The target is a nuclear transport factor 2 family protein from Actinomycetes, or possibly one domain of it.

Target sequence: MNLEERVLRLEAAELARGLLNTYSHVLDDPRPETVAALFAEDAVLTTPSASVRGRAEIQAWYEKAFAADPSRKRHFLVHPRVTWLGDFRVRVESSFLFTGRADRRSVIGWGDYDDVIAVGGEPKFVRKDIVPSLATDLAAGWAL

Starting nanobody, numbered sequentially along the chain: EVQLVESGGGLVQAGGSLRLSCVASGINYKILNMAWYRQPPGNERDWVATIIDDGTRYADSVKGRFTVSRDNAKNTLYLQMNSLEPEDTATYYCWDMTLFIWGQGTLVTVSS

Predicted starting complex, target first:
């Protein structure tokens, strides 16, 4: 692999990590349209409870999710692992941790992301798979 | 798409009992790690009880009076509420701790 190709792959990895960092920031000031703008027009979002195709449909999904839980959240992206897929696409496997607060609730939750990101232009999610693990109130804990 | 639906709420006199249910809709989804919350009139949601695997935990205000359980065959979460008091009046919500989704709520009113 020549120098030019090595630089392109390093830049692709940085752009992909950048998109994931932006995603976490946008979630912490939750606006459905701002989150949806990070997705390609024909992107796919999956969770264990839903599968959604298209930017407009993804925006509607985030709108519903944000309305269902108005607690204030902080998201932390951890240990992204980037795999070059060719054709200016990368796969990124990462984990998330979030804290949430409301008047009488202190929440902690975590899980994993498995993403495909197009980096040929402005970075966009082509596929985002959200794999939750657990979200609980600190009063309950999770070691039961 | 998976949704949670609570039922079993209603009006009951102090000292009475109610059993709430939370059913998950959706093919091939089995509830596992679940919690109950309640929202008294004019207040925010408070944690009530949690079931993770076989373990349970309760808020101090309900310990000894409420029991959370899960019927795997019926894919249903229950909250058995005994010795109800007027301060137990609230809308009760189930929370799926694994899917990060809420139910729609069921109202419990405890009269003096």
């Amino acid at each position: 692999m020549n120098l030019e190709e090595r630089v392109l792959r390093l830049e692709a990895a940085e752009l992909a990590r950048g998109l994931l960092n932006t995603y976490s920031h946008v979630l912490d000031d939750p606006r459905p349209e701002t989150v949806a703008a990070l997705f390609a027009e024909d992107a796919v979002l999956t969770t264990p409870s839903a599968s959604v195709r298209g930017r407009a449909e993804i925006q509607a999904w985030y709108e519903k999710a944000f309305a269902a839980d108005p607690s204030r959240k902080r998201h932390f992206l951890v240990h992204p692992r980037v795999t070059w897929l060719g054709d200016f696409r990368v796969r990124v496997e990462s984990s998330f941790l979030f804290t949430g607060r409301a008047d009488r609730r202190s929440v902690i939750g975590w899980g994993d992301y498995d993403d495909v990101i197009a980096v040929g232009g402005e970075p966009k999610f082509v596929r985002k798979d959200i794999v939750p693990s657990l979200a609980t109130d600190l009063a309950a804990g999770w070691a039961l | 798409e998976v949704q949670l639906v609570e039922s079993g709420g209603g009006l009951v006199q102090a000292g009475g009992s109610l059993r709430l249910s939370c059913v998950a809709s959706g093919i091939n989804y089995k509830i596992l790690n679940m919690a109950w919350y309640r929202q008294p009139p004019g207040n925010e949601r408070d944690w009530v009880a949690t079931i993770i695997d076989d373990g349970t935990r309760y808020a101090d205000s309900v310990k000894g009076r409420f029991t959370v359980s899960r019927d795997n065959a019926k894919n249903t979460l229950y909250l058995q509420m005994n010795s109800l008091e007027p301060e137990d009046t609230a809308t009760y919500y189930c929370w799926d701790m694994t899917l990060f989704i809420w139910g729609q709520g069921t109202l419990v009113t405890v009269s003096s």

All structures and binding outcomes here are computer predictions, not measurements.

What does T98F, in the nanobody's CDR3, do to the starting design?

Prediction: The mutant is expected to be a much weaker binder. T98 only grazes P132 and S133 on a target strand, while the phenylalanine leans against P48 in a target loop. The nanobody's W95 also loses its hydrogen bond to the backbone of target A135, suggesting that the ring disturbs how CDR3 meets the strand. The starting design remains the parent, the best design so far and the base for the next substitution.

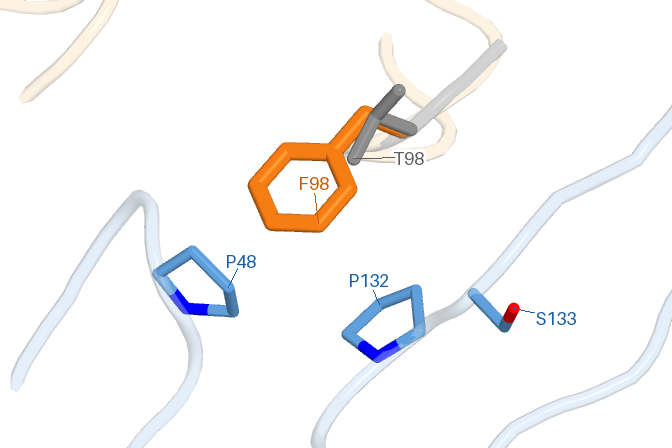
T98F near target P48, P132 and S133, with the old side chain in gray, the new one in orange and target residues in blue. Only one of the repeated predictions is pictured each time, with dashes for its possible hydrogen bonds; the text follows the consensus of the predictions, so the two can differ.

How does R57Y, in CDR2, compare with the parent?

Prediction: Weaker binding is expected. R57 hydrogen-bonds to the backbone of target A140 and rests against A140 and L144, in the loop at the end of the target chain. Tyrosine makes only glancing contact with A140 and A143. Its rigid ring probably cannot follow this loop as a long, flexible side chain can. R57 stays.

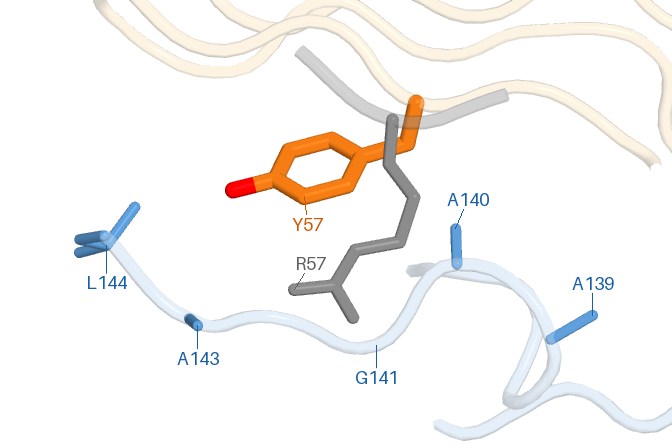
R57Y beside target A140, A143 and L144.

What happens with T98N in CDR3?

Prediction: This mutant is expected to be a stronger binder. Where threonine merely brushes target P132 and S133, asparagine forms a hydrogen bond to the S133 backbone. A small amide seems well suited to the exposed polar groups of a strand, adding a bond with little extra bulk. T98N is carried forward in the new parent.

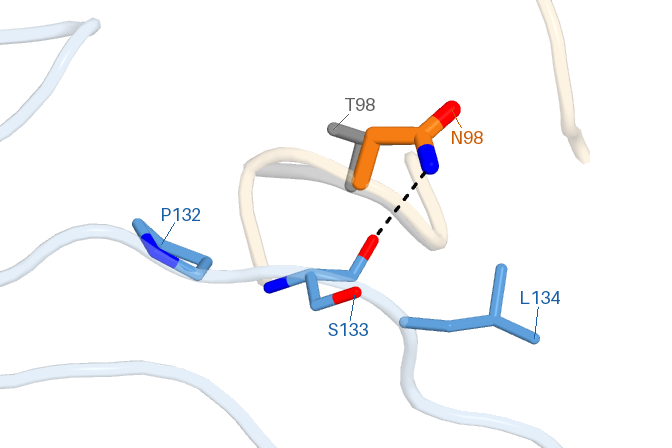
T98N beside target P132, S133 and L134.

What is the effect of I52L in CDR2?

Prediction: The substitution is expected to weaken binding. I52 lies against both W142 and L144 of the target, but leucine keeps only W142. Elsewhere, the nanobody's R57 loses contact with L144, and its W102 loses a hydrogen bond to target D69. Leucine is the same size as isoleucine but branches farther from the backbone, so shape is the likely issue. The parent keeps I52.

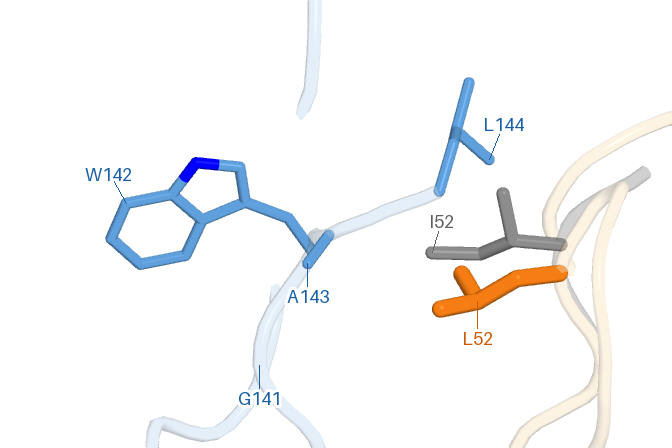
I52L beside target W142 and L144.

How does F100L, in CDR3, fare?

Prediction: A weaker binder is expected. F100 sits in a hydrophobic pocket formed by target F96, F98, P132, L134 and A135. Leucine still meets F98, P132 and A135 but no longer reaches F96 or L134, and so appears to underfill the pocket. A new contact between nanobody W102 and target R105 does not compensate, and F100 is retained.

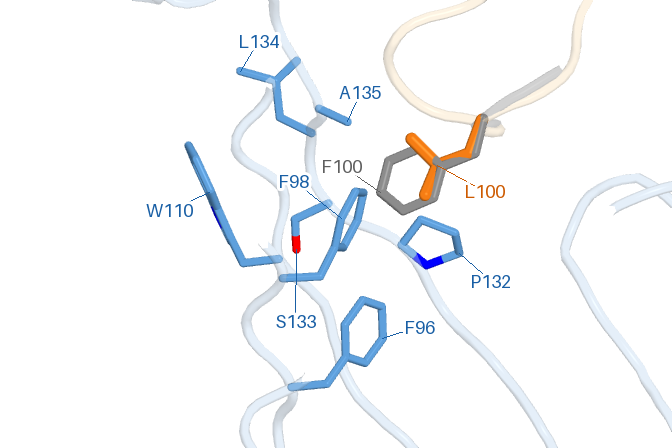
F100L among target F96, F98, P132, L134 and A135.

What does I52F do in CDR2?

Prediction: Compared with the parent, this is expected to be a weaker binder. Phenylalanine touches target W142 and L144 just as isoleucine does, but the nanobody's R57 loses its hydrogen bond to the backbone of target A140. The larger ring may shift the way CDR2 sits on the target loop. The substitution is dropped.

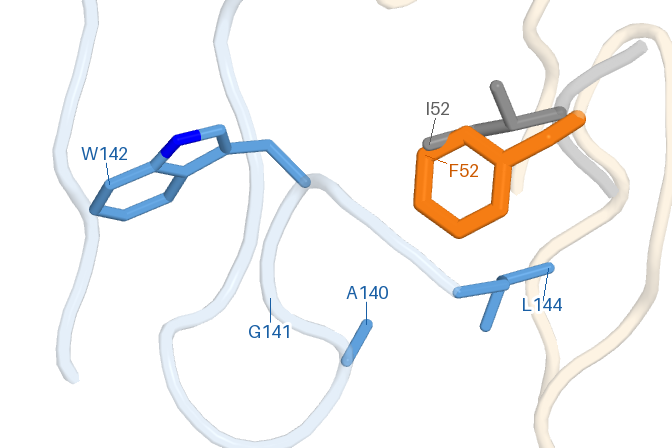
I52F near target A140, W142 and L144.

What follows from L99F in CDR3?

Prediction: Binding is expected to be weaker. Leucine and phenylalanine both rest on target P48, so the ring finds no new partner. Meanwhile, nanobody N33 loses contact with target L134, and nanobody W102 loses its hydrogen bond to target D69. The extra bulk may nudge the binder out of position, though the local contacts do not show how. L99 stays.

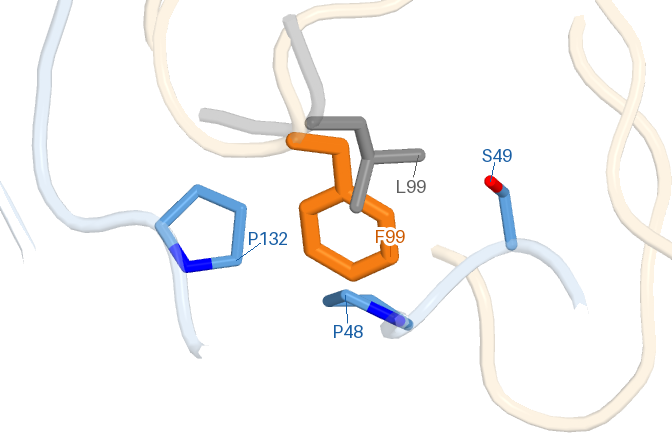
L99F near target P48 and S49.

How does N98L, in CDR3, change the picture?

Prediction: The mutant is expected to bind more weakly. Leucine trades asparagine's hydrogen bond to the target S133 backbone for nonpolar contact with P132 and L134. Other contacts rearrange. The nanobody's E1 gains a salt bridge to target K64, and its N33 and Y37 gain hydrogen bonds to the target's A135 backbone and D137, respectively. But nanobody V2 and E44 lose hydrogen bonds to the backbones of target S49 and D103, and N33 leaves target L134. The polar link at position 98 probably matters, although so many changes blur the cause. N98 is kept.

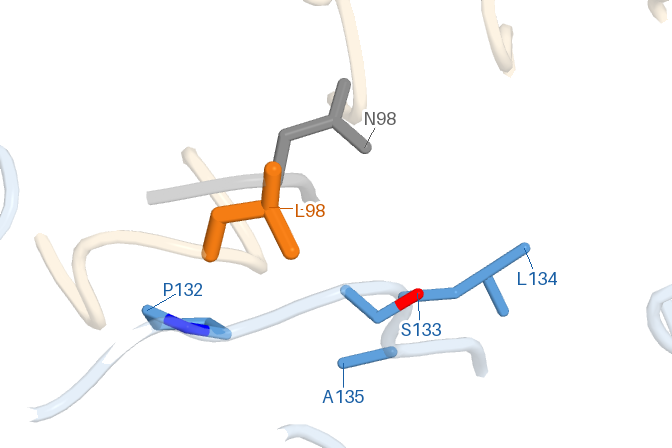
N98L beside target P132, S133 and L134.

What about N98W at the same position?

Prediction: This is expected to be a far weaker binder than the parent. Tryptophan contacts target P48 and S133 and hydrogen-bonds to the backbone of P132 instead of S133. Nanobody Y37, R57 and L99 gain interactions with target D137, A143 and S49, respectively, yet nanobody W95 loses its hydrogen bond to the target A135 backbone. Phenylalanine here breaks that same bond, suggesting that a large ring pries CDR3 from its fit along the strand. The parent is unchanged.

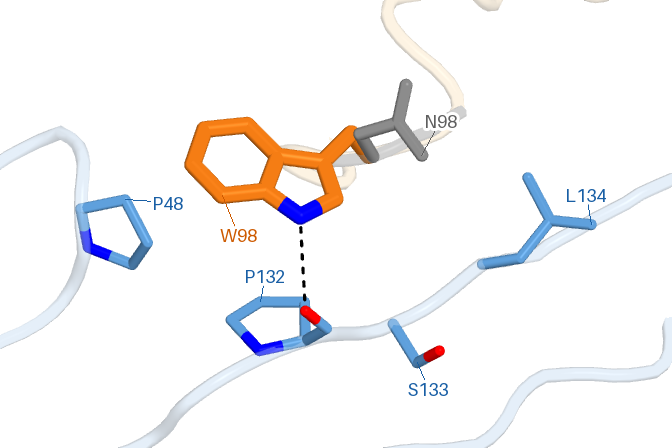
N98W near target P48, P132 and S133.

What comes of R57K in CDR2?

Prediction: A stronger binder is expected. Lysine keeps arginine's positive charge and its contacts with target A140 and L144, while the hydrogen bond moves from the backbone of A140 to that of A139. The nanobody's T50 now reaches L144 as well. The slimmer side chain may let CDR2 settle more closely against the loop. R57K joins T98N in the parent.

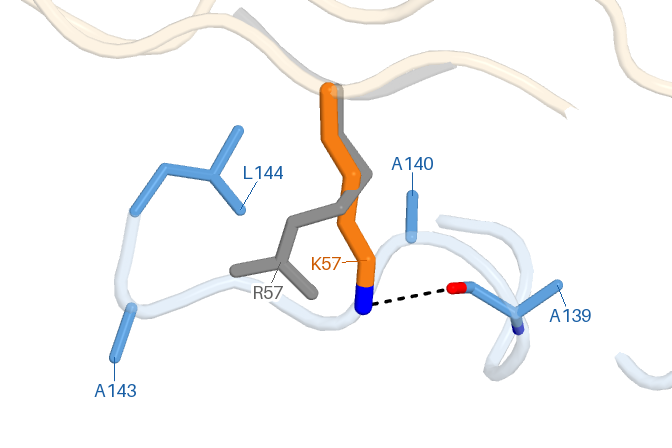
R57K beside target A139, A140 and L144.

How does F100Y, in CDR3, compare?

Prediction: The mutant is expected to be a weaker binder. Tyrosine preserves the contacts with target F96, F98, P132, L134 and A135, and adds hydrogen bonds to the backbones of target W110 and L134. The contacts alone therefore do not explain the result. Possibly the hydroxyl crowds the pocket, or stripping water from it costs more than its bonds repay. F100 stays.

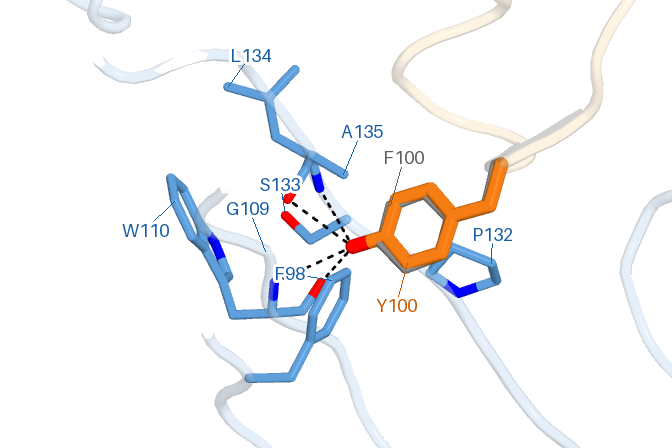
F100Y among target F98, W110, P132, L134 and A135.

What does G55I do in CDR2?

Prediction: The change is expected to give a weaker binder. G55 just skims target L144, and isoleucine makes no lasting contact with the target. Nanobody T50 and K57 both lose L144, and the K57 hydrogen bond shifts from target A139 to A140. Nanobody W102 gains contact with target R105, which is not enough. Glycine may allow a CDR2 turn that a branched residue distorts, and it is retained.

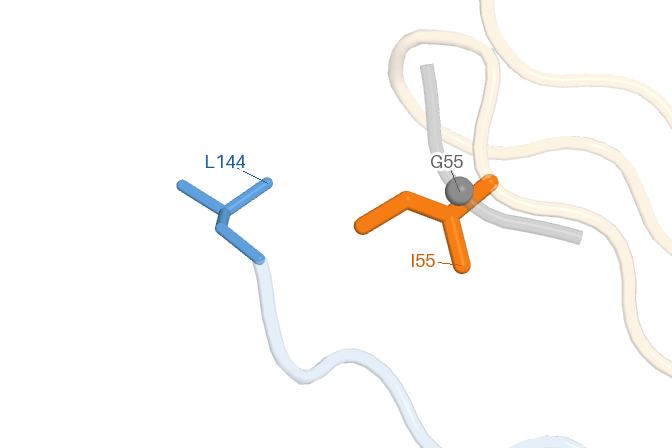
G55I near target L144.

How does I52L fare now that the parent carries K57?

Prediction: Weaker binding is again expected. This time leucine keeps target L144 and loses W142. Nanobody T50 loses contact with target A140 and L144, and nanobody M97 loses side-chain contact with target A135. These losses appear to outweigh a new contact between nanobody Y37 and target D137 and a hydrogen bond from K57 to the target A140 backbone. In neither parent does leucine span W142 and L144, and I52 stays.

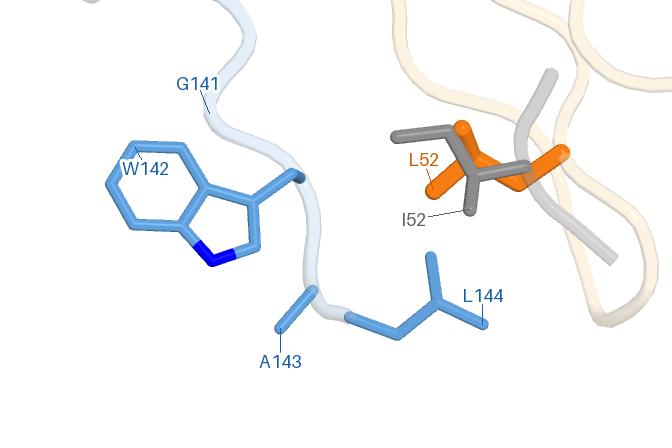
I52L in the K57 parent, beside target W142 and L144.

What is the effect of T56P in CDR2?

Prediction: This mutant is expected to be a weaker binder. Threonine's faint contact with target L144 disappears, and proline finds no steady partner. As with G55I, nanobody T50 and K57 lose L144, and the K57 hydrogen bond moves from target A139 to A140. Proline's constrained backbone probably reshapes CDR2 and displaces its neighbours. The parent keeps T56.

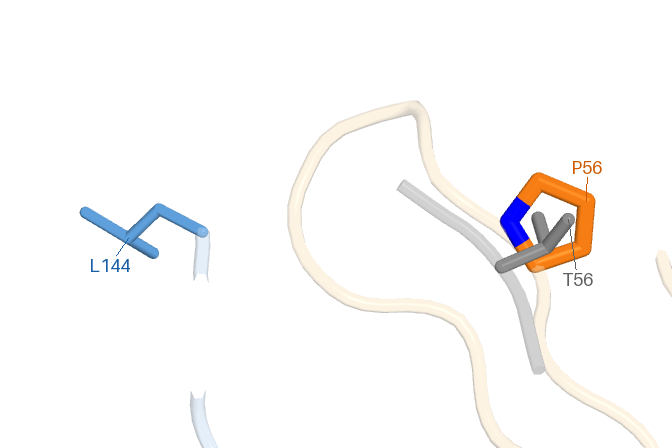
T56P near target L144.

What happens with N33L in CDR1?

Prediction: A much weaker binder is expected. N33 lies against target L134, whereas leucine, though more hydrophobic, hardly reaches it. Nanobody V2 loses its backbone hydrogen bond with target S49, and nanobody T50 loses target L144, while the nanobody's E1 and I101 come into contact with S49. Such scattered changes suggest that N33 helps position the binder, though they do not fully account for the size of the effect. N33 is kept.

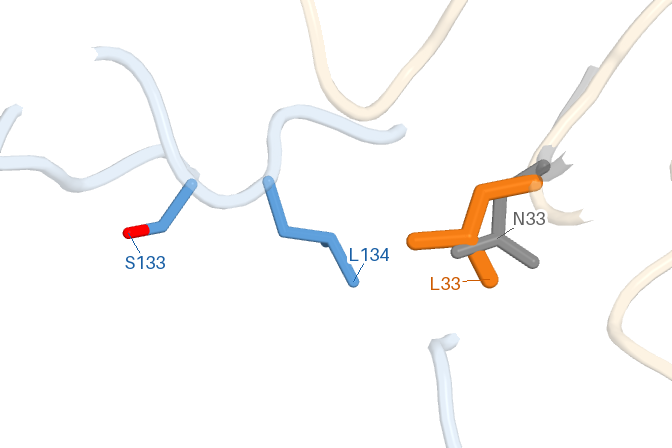
N33L beside target S133 and L134.

What does F100L do in the parent that carries K57?

Prediction: Here too, binding is expected to weaken. Leucine holds on to target F98, P132 and A135 but gives up F96 and L134, and nanobody W95 loses its side-chain contact with A135. The repeated pattern supports the idea that this pocket needs the breadth of a phenyl ring. F100 remains.

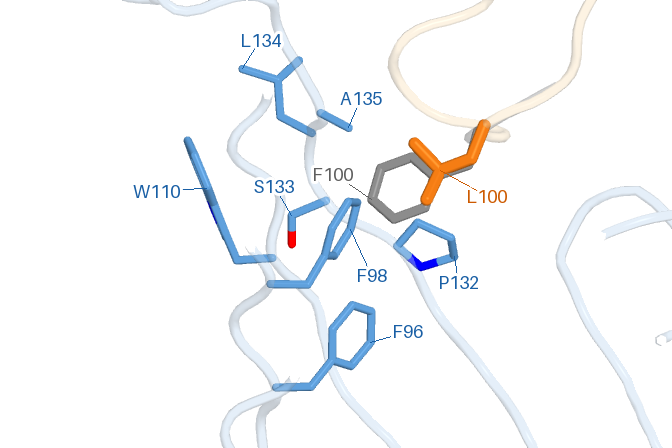
F100L in the K57 parent, among target F96, F98, P132, L134 and A135.

How does N98P, in CDR3, compare with the parent?

Prediction: The mutant is expected to be a far weaker binder. Proline cannot donate a hydrogen bond, and the link to the target S133 backbone gives way to faint contacts with P132, S133 and L134. Nanobody V2 also loses its backbone hydrogen bond with target S49. Proline may additionally strain CDR3 right beside M97, which pairs with the target strand. N98 stays.

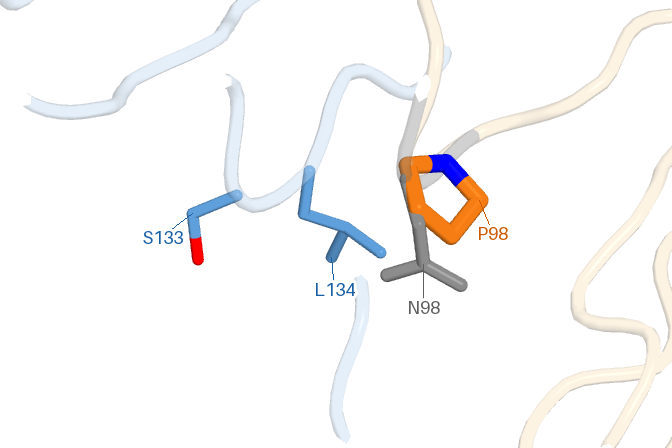
N98P beside target S133 and L134.

What does I52T do in CDR2?

Prediction: It is expected to make a weaker binder. Threonine branches like isoleucine but is shorter and polar, and it keeps target L144 while losing W142. Nanobody T50 loses target A140, and nanobody M97 loses side-chain contact with target A135. Branching alone seems insufficient without isoleucine's nonpolar reach, and the substitution is not kept.

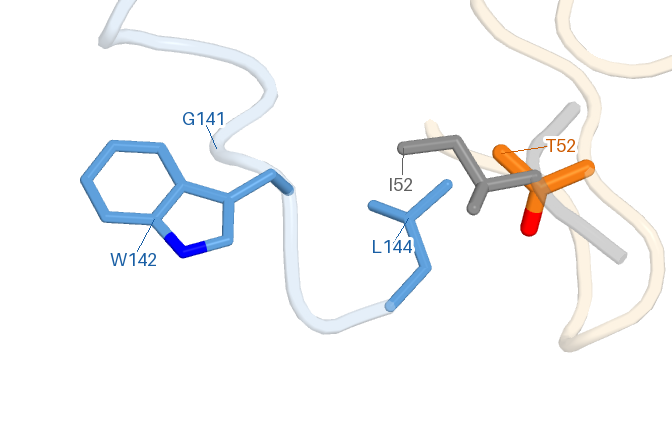
I52T beside target W142 and L144.

Which design comes out best overall?

Prediction: The nanobody carrying R57K+T98N is expected to be a stronger binder than the starting design, and its interface is modelled with confidence.

Final sequence: EVQLVESGGGLVQAGGSLRLSCVASGINYKILNMAWYRQPPGNERDWVATIIDDGTKYADSVKGRFTVSRDNAKNTLYLQMNSLEPEDTATYYCWDMNLFIWGQGTLVTVSS

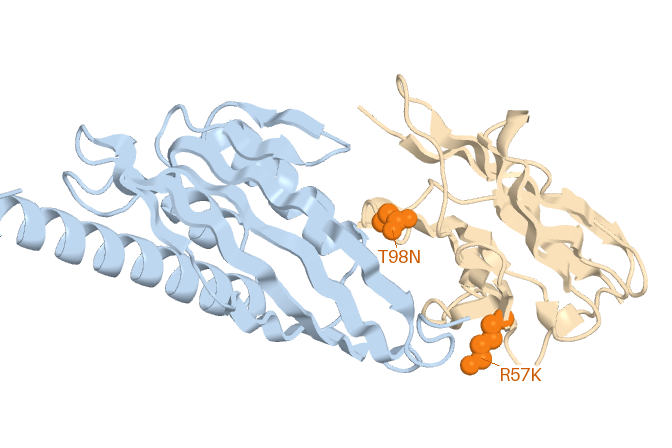
The final complex, with the target in pale blue, the nanobody in pale orange and the substituted side chains K57 and N98 as orange spheres.

What does this target want from a binder?

The predictions favor a CDR3 that follows the target strand from P132 to T136. Nanobody W95 and M97 hydrogen-bond to the backbone of target A135, and a small amide at position 98 adds a bond to S133. Position 100 does best with phenylalanine, filling the pocket lined by target F96, F98, P132, L134 and A135. Nanobody L99 on target P48 and N33 on target L134 flank this core.

Against the target's terminal loop, the predictions favor isoleucine at nanobody position 52, spanning W142 and L144, and a slender lysine at 57, bonding to the A139 backbone. The framework also takes part, although no mutant tests it: nanobody V2 pairs with target S49, D46 forms a salt bridge with target R104, and W47 covers target D137, A139 and A140.

The largest predicted losses come from aromatic rings or proline at nanobody position 98 and from leucine at 33. Also disfavored are leucine at 98, leucine or tyrosine at 100, phenylalanine at 99, tyrosine at 57, every replacement tried at 52, and G55I or T56P in CDR2. Overall, the predictions favor compact, well-placed polar groups facing the target's backbone and closely matched shapes on its hydrophobic patches, rather than added bulk.